The binder covers a patch of helices and loops on glutamyl-tRNA amidotransferase from Bdellovibrionota, a surface that mixes nonpolar side chains, charged groups and exposed backbone.

Target sequence, possibly one domain of the protein: MLSEKINEDLKNAMKQGDKERLNALRNLKARFIENKTAAKVLPEQEVLVSYYKKLKDSMSSFPEGHALRLSTERELKFLDPYMPAQMAETEVRAIIQTIVGKLEKPNMGAVMKELTPQIKGLFDGKRANDLVKEILG

Starting nanobody (VHH): QVQLVESGGGLVQPRGSLRLSCAASGFTVSNYLMSWYRQAPGKEREMVSTILPNTGTTNYSDSVKGRFTISRDNAKNTVYLHMNSLKPEDTAVYYCNAFYGRDRPWGQGTQVTVSS

Modelled complex:
Amino acid sequence: MLSEKINEDLKNAMKQGDKERLNALRNLKARFIENKTAAKVLPEQEVLVSYYKKLKDSMSSFPEGHALRLSTERELKFLDPYMPAQMAETEVRAIIQTIVGKLEKPNMGAVMKELTPQIKGLFDGKRANDLVKEILG
Amino acid sequence: QVQLVESGGGLVQPRGSLRLSCAASGFTVSNYLMSWYRQAPGKEREMVSTILPNTGTTNYSDSVKGRFTISRDNAKNTVYLHMNSLKPEDTAVYYCNAFYGRDRPWGQGTQVTVSS
Repeated sequence: MLSEKINEDLKNAMKQGDKERLNALRNLKARFIENKTAAKVLPEQEVLVSYYKKLKDSMSSFPEGHALRLSTERELKFLDPYMPAQMAETEVRAIIQTIVGKLEKPNMGAVMKELTPQIKGLFDGKRANDLVKEILG
Repeated sequence: QVQLVESGGGLVQPRGSLRLSCAASGFTVSNYLMSWYRQAPGKEREMVSTILPNTGTTNYSDSVKGRFTISRDNAKNTVYLHMNSLKPEDTAVYYCNAFYGRDRPWGQGTQVTVSS
């Protein structure tokens, strides 16, 4: 269970005095606690992936070099070890080619609509967009 | 304990059929992206088919499209690969994979041999 791993790592962060890691893990644990009482309880990996995406999206609200952007970048680094294994680019390219073959008139929007649910939390969305552009020409 | 166990491989004649099974334990298959891969001798492992969490939307590589069908049985926590119209080129070790957790669990593989 991811929550059991997080609880153990919280204890280790406290023992080591690693304040930034402790804060990041506490924030993640709060998301798991909220999920337990939600109307629809989601798998813990989905909770993590959604929280990670929200943090990444919130960075764009701040200019590069801004203190809040930098602190969010550090928080994301502490969450990275818990993220599911990422797809290789060759795997994503294979999926894109499959989607293109299904569509009568493949275009950026139609391909991304089909691709995004398959790669959510498993591959960088911006890089996926670039790969689709490459394949569509 | 997270585990994936493939079964159902064997020796089959061209144009024959097989059904591969991937029994999962330690997680619920319908919540994660499940995939079949294969690796022929001297080649890199390649993705064959995927089934999306929740919706069950399926995808297939061009080499197997129209011949193979991925499915799952949530009650048995099992993913299947139904292989029809088998060709000698389909000879490979077939692996089940889940995008679950940091370690990305894989099965041990099951050998499919299509006689030429």

Numbering is sequential along each chain, with no antibody scheme. Initially, the binder's CDR1 loop meets target Pro43, Gln45 and Leu122, while CDR2 lies near target Thr98, Lys102 and Gln118. CDR3 follows the target stretch from Asp80 to Met87 and shares target Glu91 with the framework.

All structures are computed, and each binding change is a model's estimate of the interface, with nothing measured. Each design is compared with the incumbent, the best so far.

## Design 1: positions 99 and 102

What does F99Y+R102I do in CDR3? It is predicted to bind much more weakly, so the starting design stays. Binder Phe99 rests against target Met87 and Leu122, and binder Arg102 hydrogen-bonds to the backbone of target Asp80. Tyrosine brings a hydroxyl near nonpolar groups, and isoleucine cannot make arginine's bond. Either could matter, but the model finds no reliable placement.

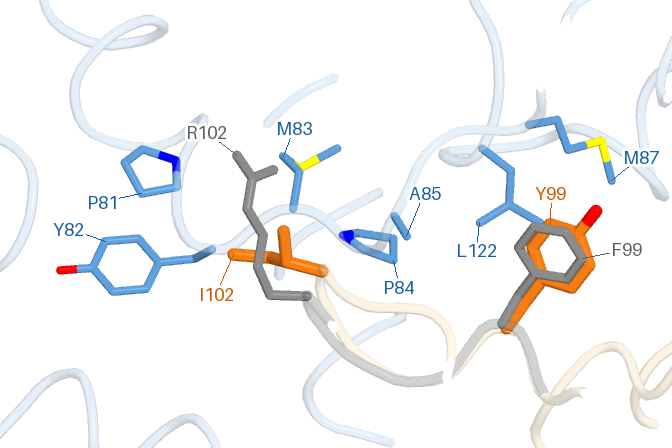
F99Y+R102I overlaid on the incumbent's pose, with old side chains gray, new ones orange and target residues, including Pro81, Met87 and Leu122, blue. Here and below, any dashes link polar atoms that lie close in one sampled model; some don't hold up in repeat predictions, and the text doesn't count them.

## Design 2: positions 31 and 33

How does N31Q+L33M fare in CDR1? Predicted binding is weaker, and both replacements are dropped. Binder Gln31 touches target Pro43 as asparagine does. Methionine at 33 trades target Leu122 for Met87, and binder Leu52 loses target Pro117, suggesting that the longer side chains disturb the fit.

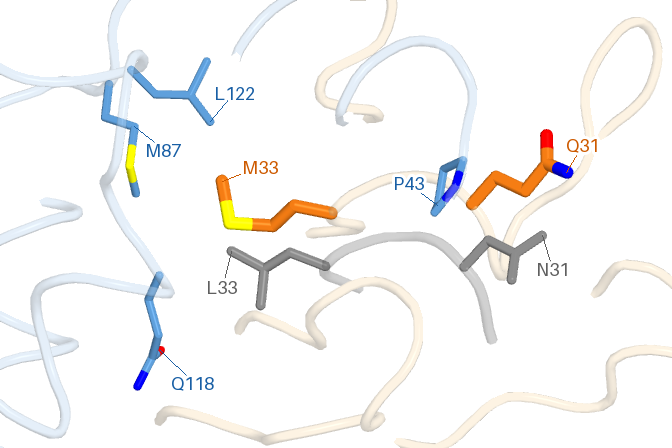
N31Q+L33M beside target Pro43, Met87, Gln118 and Leu122.

## Design 3: positions 52 and 57

What follows from L52S+T57W in CDR2? The design is predicted to bind more tightly and becomes the incumbent. Binder Thr57 only grazes target Lys102, whereas tryptophan spreads across target Ile99, Lys102, Glu114 and Gln118. A broad ring can lie against the carbon portions of even charged side chains.

Binder Ser52 keeps target Gln118 but gives up Pro117. Binder Leu33 and Asn59 gain packing against target Met87 and Ile95 respectively, and binder Thr58 adds a hydrogen bond to target Lys102. The benefit may come from the ring, the smaller residue at 52, or both.

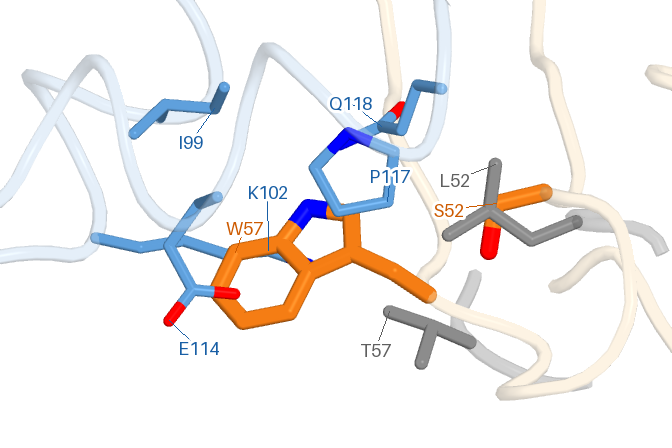
L52S+T57W beside target Ile99, Lys102, Glu114, Pro117 and Gln118.

## Design 4: positions 31 and 101

What happens when N31F+G101Y adds two rings? Modelled binding is far weaker, and the incumbent stands. Binder Asn31 touches target Pro43, while the backbone of binder Gly101 hydrogen-bonds to target Gln45 and Ala85. Such a close approach may leave no room for a ring, though the new pose is too uncertain to tell.

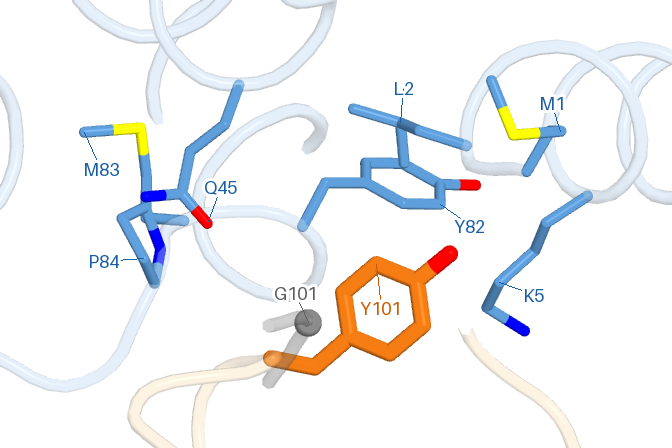
G101Y with target residues including Gln45, Tyr82, Met83 and Pro84.

## Design 5: positions 32 and 104

How does Y32W+R104H compare? It is predicted to bind much more weakly and is discarded. In the incumbent, binder Tyr32 leans on target Gln45, and binder Arg104 touches target Ala85 and forms a salt bridge with Glu91. No dependable pose emerges, but histidine, shorter and mostly neutral, would probably lose that bridge, and tryptophan needs extra space.

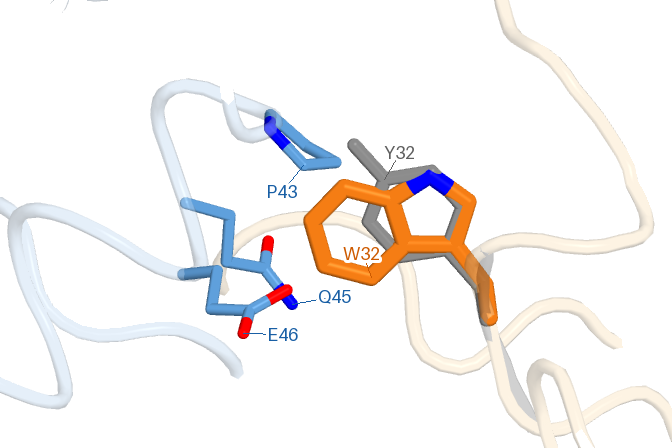
Y32W overlaid on the incumbent's pose, near target Pro43, Gln45 and Glu46.

## Design 6: positions 52 and 102

What is the effect of S52N+R102E? Much weaker binding is predicted, so neither replacement stays. Binder Ser52 contacts target Gln118, and binder Arg102 now hydrogen-bonds to the backbone of target Asp80 and Pro81. Charged glutamate cannot donate to backbone carbonyls, a plausible reason why the model cannot settle this design, although the larger asparagine may contribute.

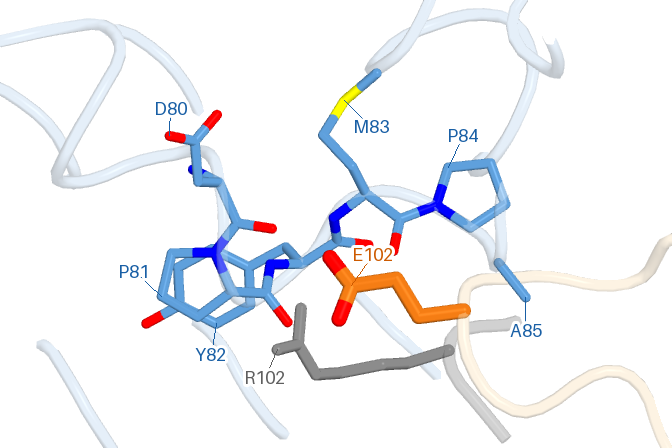
R102E overlaid on the incumbent's pose, along target Asp80 to Ala85.

## Design 7: positions 58 and 101

Where does T58R+G101T lead? This design is expected to bind far more weakly and is set aside. Arginine would replace binder Thr58, which hydrogen-bonds to target Lys102, with a like charge beside that lysine. Branched threonine at 101 may obstruct the backbone bonds to target Gln45 and Ala85. Without a trustworthy pose, both ideas remain inferences.

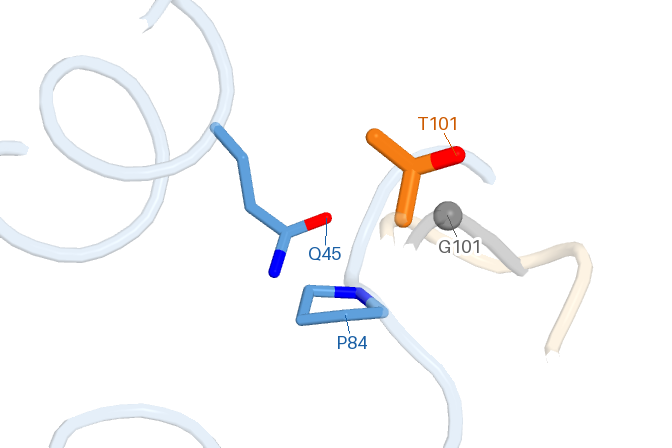
G101T overlaid on the incumbent's pose, near target Gln45 and Pro84.

## Design 8: positions 32 and 33

What comes of Y32K+L33Q? Predicted binding weakens sharply, leaving the incumbent in place. Binder Tyr32 lies against target Gln45, and binder Leu33 against target Met87 and Leu122. Flexible, polar side chains probably replace this packing poorly, although their actual placement is unresolved.

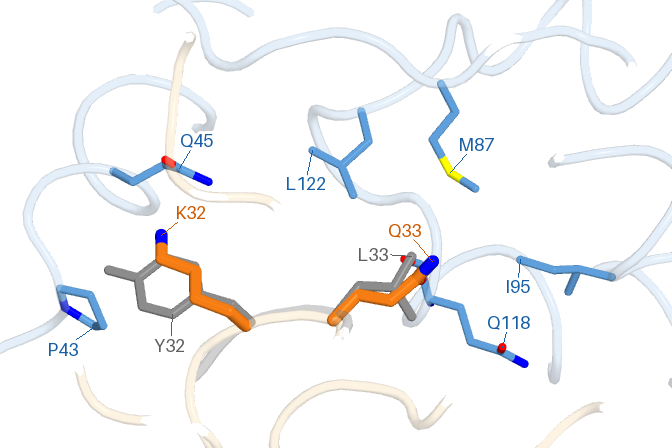
Y32K+L33Q overlaid on the incumbent's pose, near target Pro43, Gln45, Met87 and Leu122.

## Design 9: positions 52 and 99

What changes with S52T+F99Y? The nanobody is predicted to bind much more weakly, and the pair is dropped. Binder Thr52 still touches target Gln118. Binder Tyr99 keeps phenylalanine's contacts with target Gln45, Met87 and Leu122, and adds a hydrogen bond to Glu91.

However, binder Tyr37 and Met47 stop packing against target Glu91, and binder Asn59 loses its hydrogen bond to target Gln118. The new bond apparently fails to repay the disruption around it. Both designs containing F99Y fare badly, but neither isolates it.

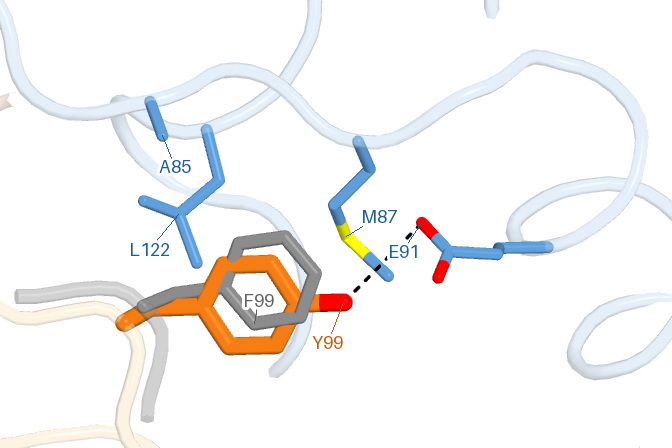
F99Y beside target Ala85, Met87, Glu91 and Leu122.

## Design 10: positions 57 and 99

What happens when W57D+F99L removes two rings? Tighter binding is predicted, and this becomes the incumbent, retaining Ser52. Binder Leu99 keeps the backbone bond to target Gln45 and the contact with Leu122, while exchanging Met87 for Ala85. Binder Ser35 gains a hydrogen bond to target Glu91, binder Thr50 packs against that glutamate, and binder Met47 reaches target Thr90.

There are losses too. Binder Asp57 only brushes target Lys102 and Gln118, and binder Leu33, Tyr37 and Ser52 lose packing against target Leu122, Glu91 and Gln118 respectively. Perhaps the smaller leucine lets the binder settle around Glu91, or aspartate suits the nearby lysine's charge. Their shares cannot be separated.

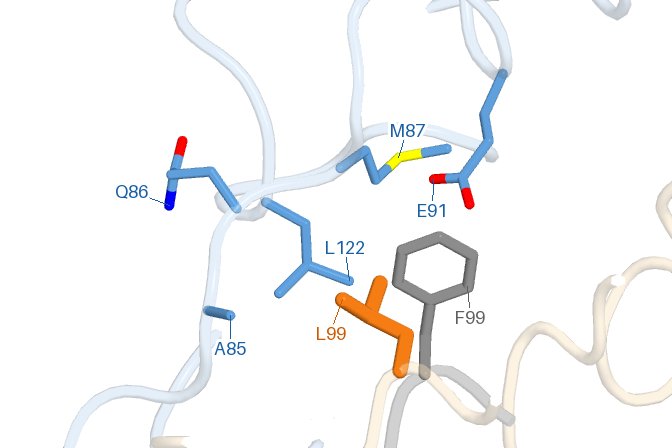
F99L beside target Ala85, Gln86, Met87, Glu91 and Leu122.

## Design 11: positions 50 and 99

How does T50E+L99W fare? It is predicted to bind far more weakly and is not kept. Binder Thr50 adjoins target Glu91, so glutamate there could bring two negative charges together. Tryptophan may also overfill leucine's space by target Ala85 and Leu122. The model offers no firm pose to distinguish these possibilities.

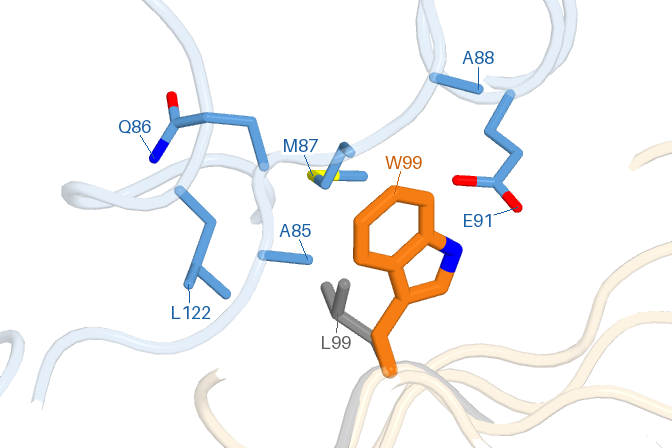
L99W overlaid on the incumbent's pose, near target Ala85, Met87, Glu91 and Leu122.

## Design 12: positions 32 and 58

What does Y32H+T58N do? Computed binding is much weaker, so the incumbent remains. Binder His32 has no stable contact to replace tyrosine's with target Gln45, while position 58 only skims target Thr98 before and after. Binder Asn31 also loses target Pro43, and binder Leu99 its backbone bond to target Gln45. This edge of the interface seems to loosen, despite a new hydrogen bond from binder Arg104 to the backbone of target Gln86.

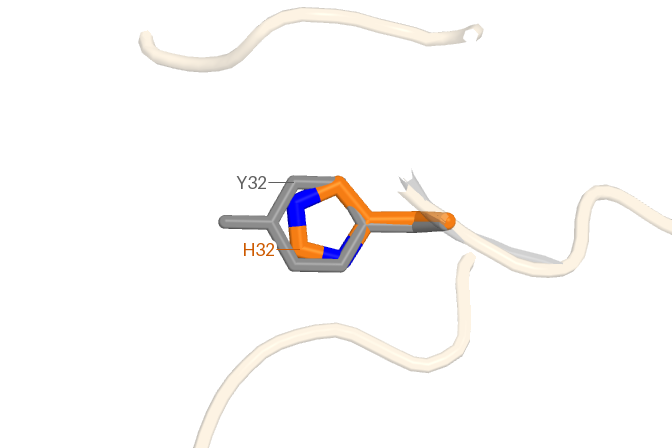
Y32H with the old binder overlaid on the new pose and no target residue close enough to draw.

## Design 13: positions 32 and 33

What follows from Y32F+L33P? The design is predicted to bind much more weakly and is discarded. Phenylalanine keeps the ring that meets target Gln45 but lacks the hydroxyl. Binder Leu33 now scarcely reaches target Met87 and Glu91, so contacts explain little, and the new pose is uncertain. Proline may distort the CDR1 backbone.

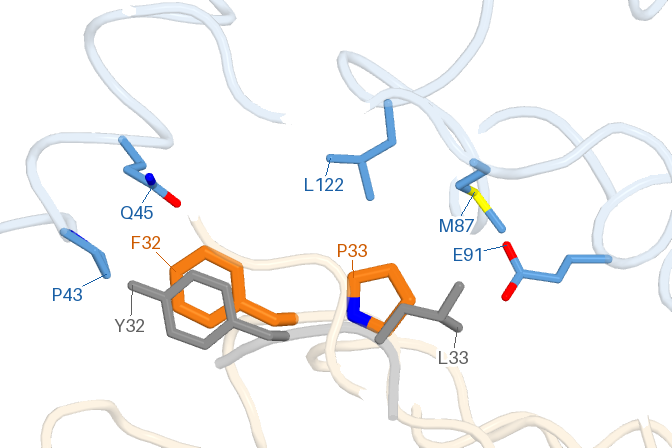
Y32F+L33P with target Pro43, Gln45, Met87, Glu91 and Leu122.

## Design 14: positions 50 and 102

How does T50S+R102F compare? Far weaker binding is predicted, and neither replacement is carried forward. Serine trims a methyl group from the binder residue touching target Glu91. Phenylalanine might still cover target Pro81 but cannot reproduce arginine's hydrogen bonds to the Asp80 and Pro81 backbone. No convincing placement is available to check either idea.

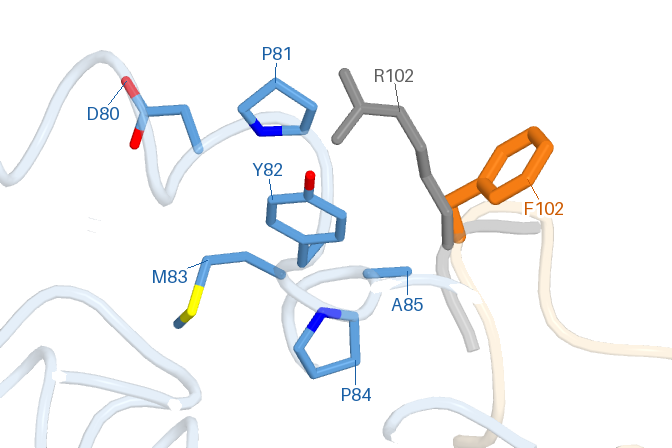
R102F overlaid on the incumbent's pose, along target Asp80 to Ala85.

## Design 15: positions 31 and 102

What is the effect of N31Y+R102T? It is predicted to bind much more weakly, and the incumbent holds. Tyrosine may crowd the spot where binder Asn31 meets target Pro43. Threonine can donate a hydrogen bond but is probably too short to reach target Asp80 and Pro81 as arginine does. The pose is again unresolved.

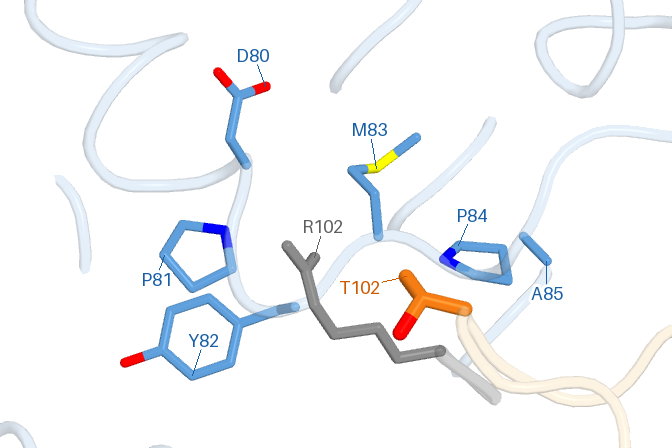
R102T overlaid on the incumbent's pose, along target Asp80 to Ala85.

## What the predictions favor

The best overall is design 10, which differs from the start by L52S+T57D+F99L. It is predicted to bind much more tightly than the start, with a confidently modelled interface.

Final sequence: QVQLVESGGGLVQPRGSLRLSCAASGFTVSNYLMSWYRQAPGKEREMVSTISPNTGDTNYSDSVKGRFTISRDNAKNTVYLHMNSLKPEDTAVYYCNALYGRDRPWGQGTQVTVSS

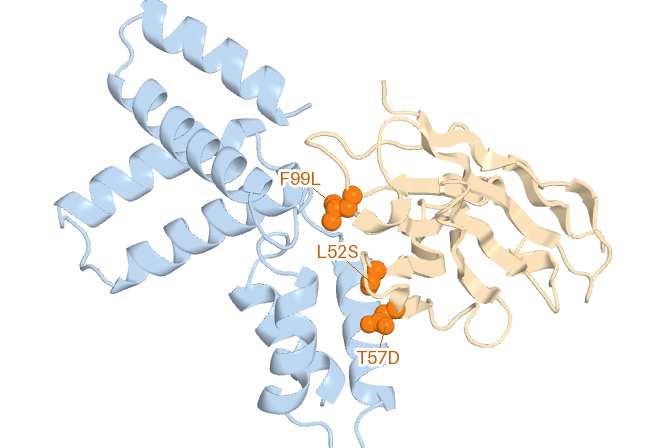
The final complex, with the target pale blue, the binder pale orange and the L52S+T57D+F99L side chains as orange spheres.

The predictions favor a CDR3 that lies close to the target: a compact nonpolar Leu99 against target Ala85 and Leu122, glycine at 101 for backbone bonding, and a long hydrogen-bond donor, Arg102, reaching target Asp80 and Pro81. Target Glu91 is best served by a salt bridge from binder Arg104, hydrogen bonds from binder Ser35 and Tyr37, and packing from binder Met47 and Thr50.

In CDR1, they favor Asn31 against target Pro43 and Tyr32 against target Gln45. In CDR2, small polar Ser52 bonds to target Gln118, Asn59 meets target Ala94, Ile95 and Thr98, and position 57 need not be bulky.

Because replacements come in pairs, the cautions are inferences. The predictions argue against tyrosine or tryptophan at binder position 99, added bulk at 101, negative charge beside target Glu91, and giving up binder Tyr32, Leu33, Arg102 or Arg104.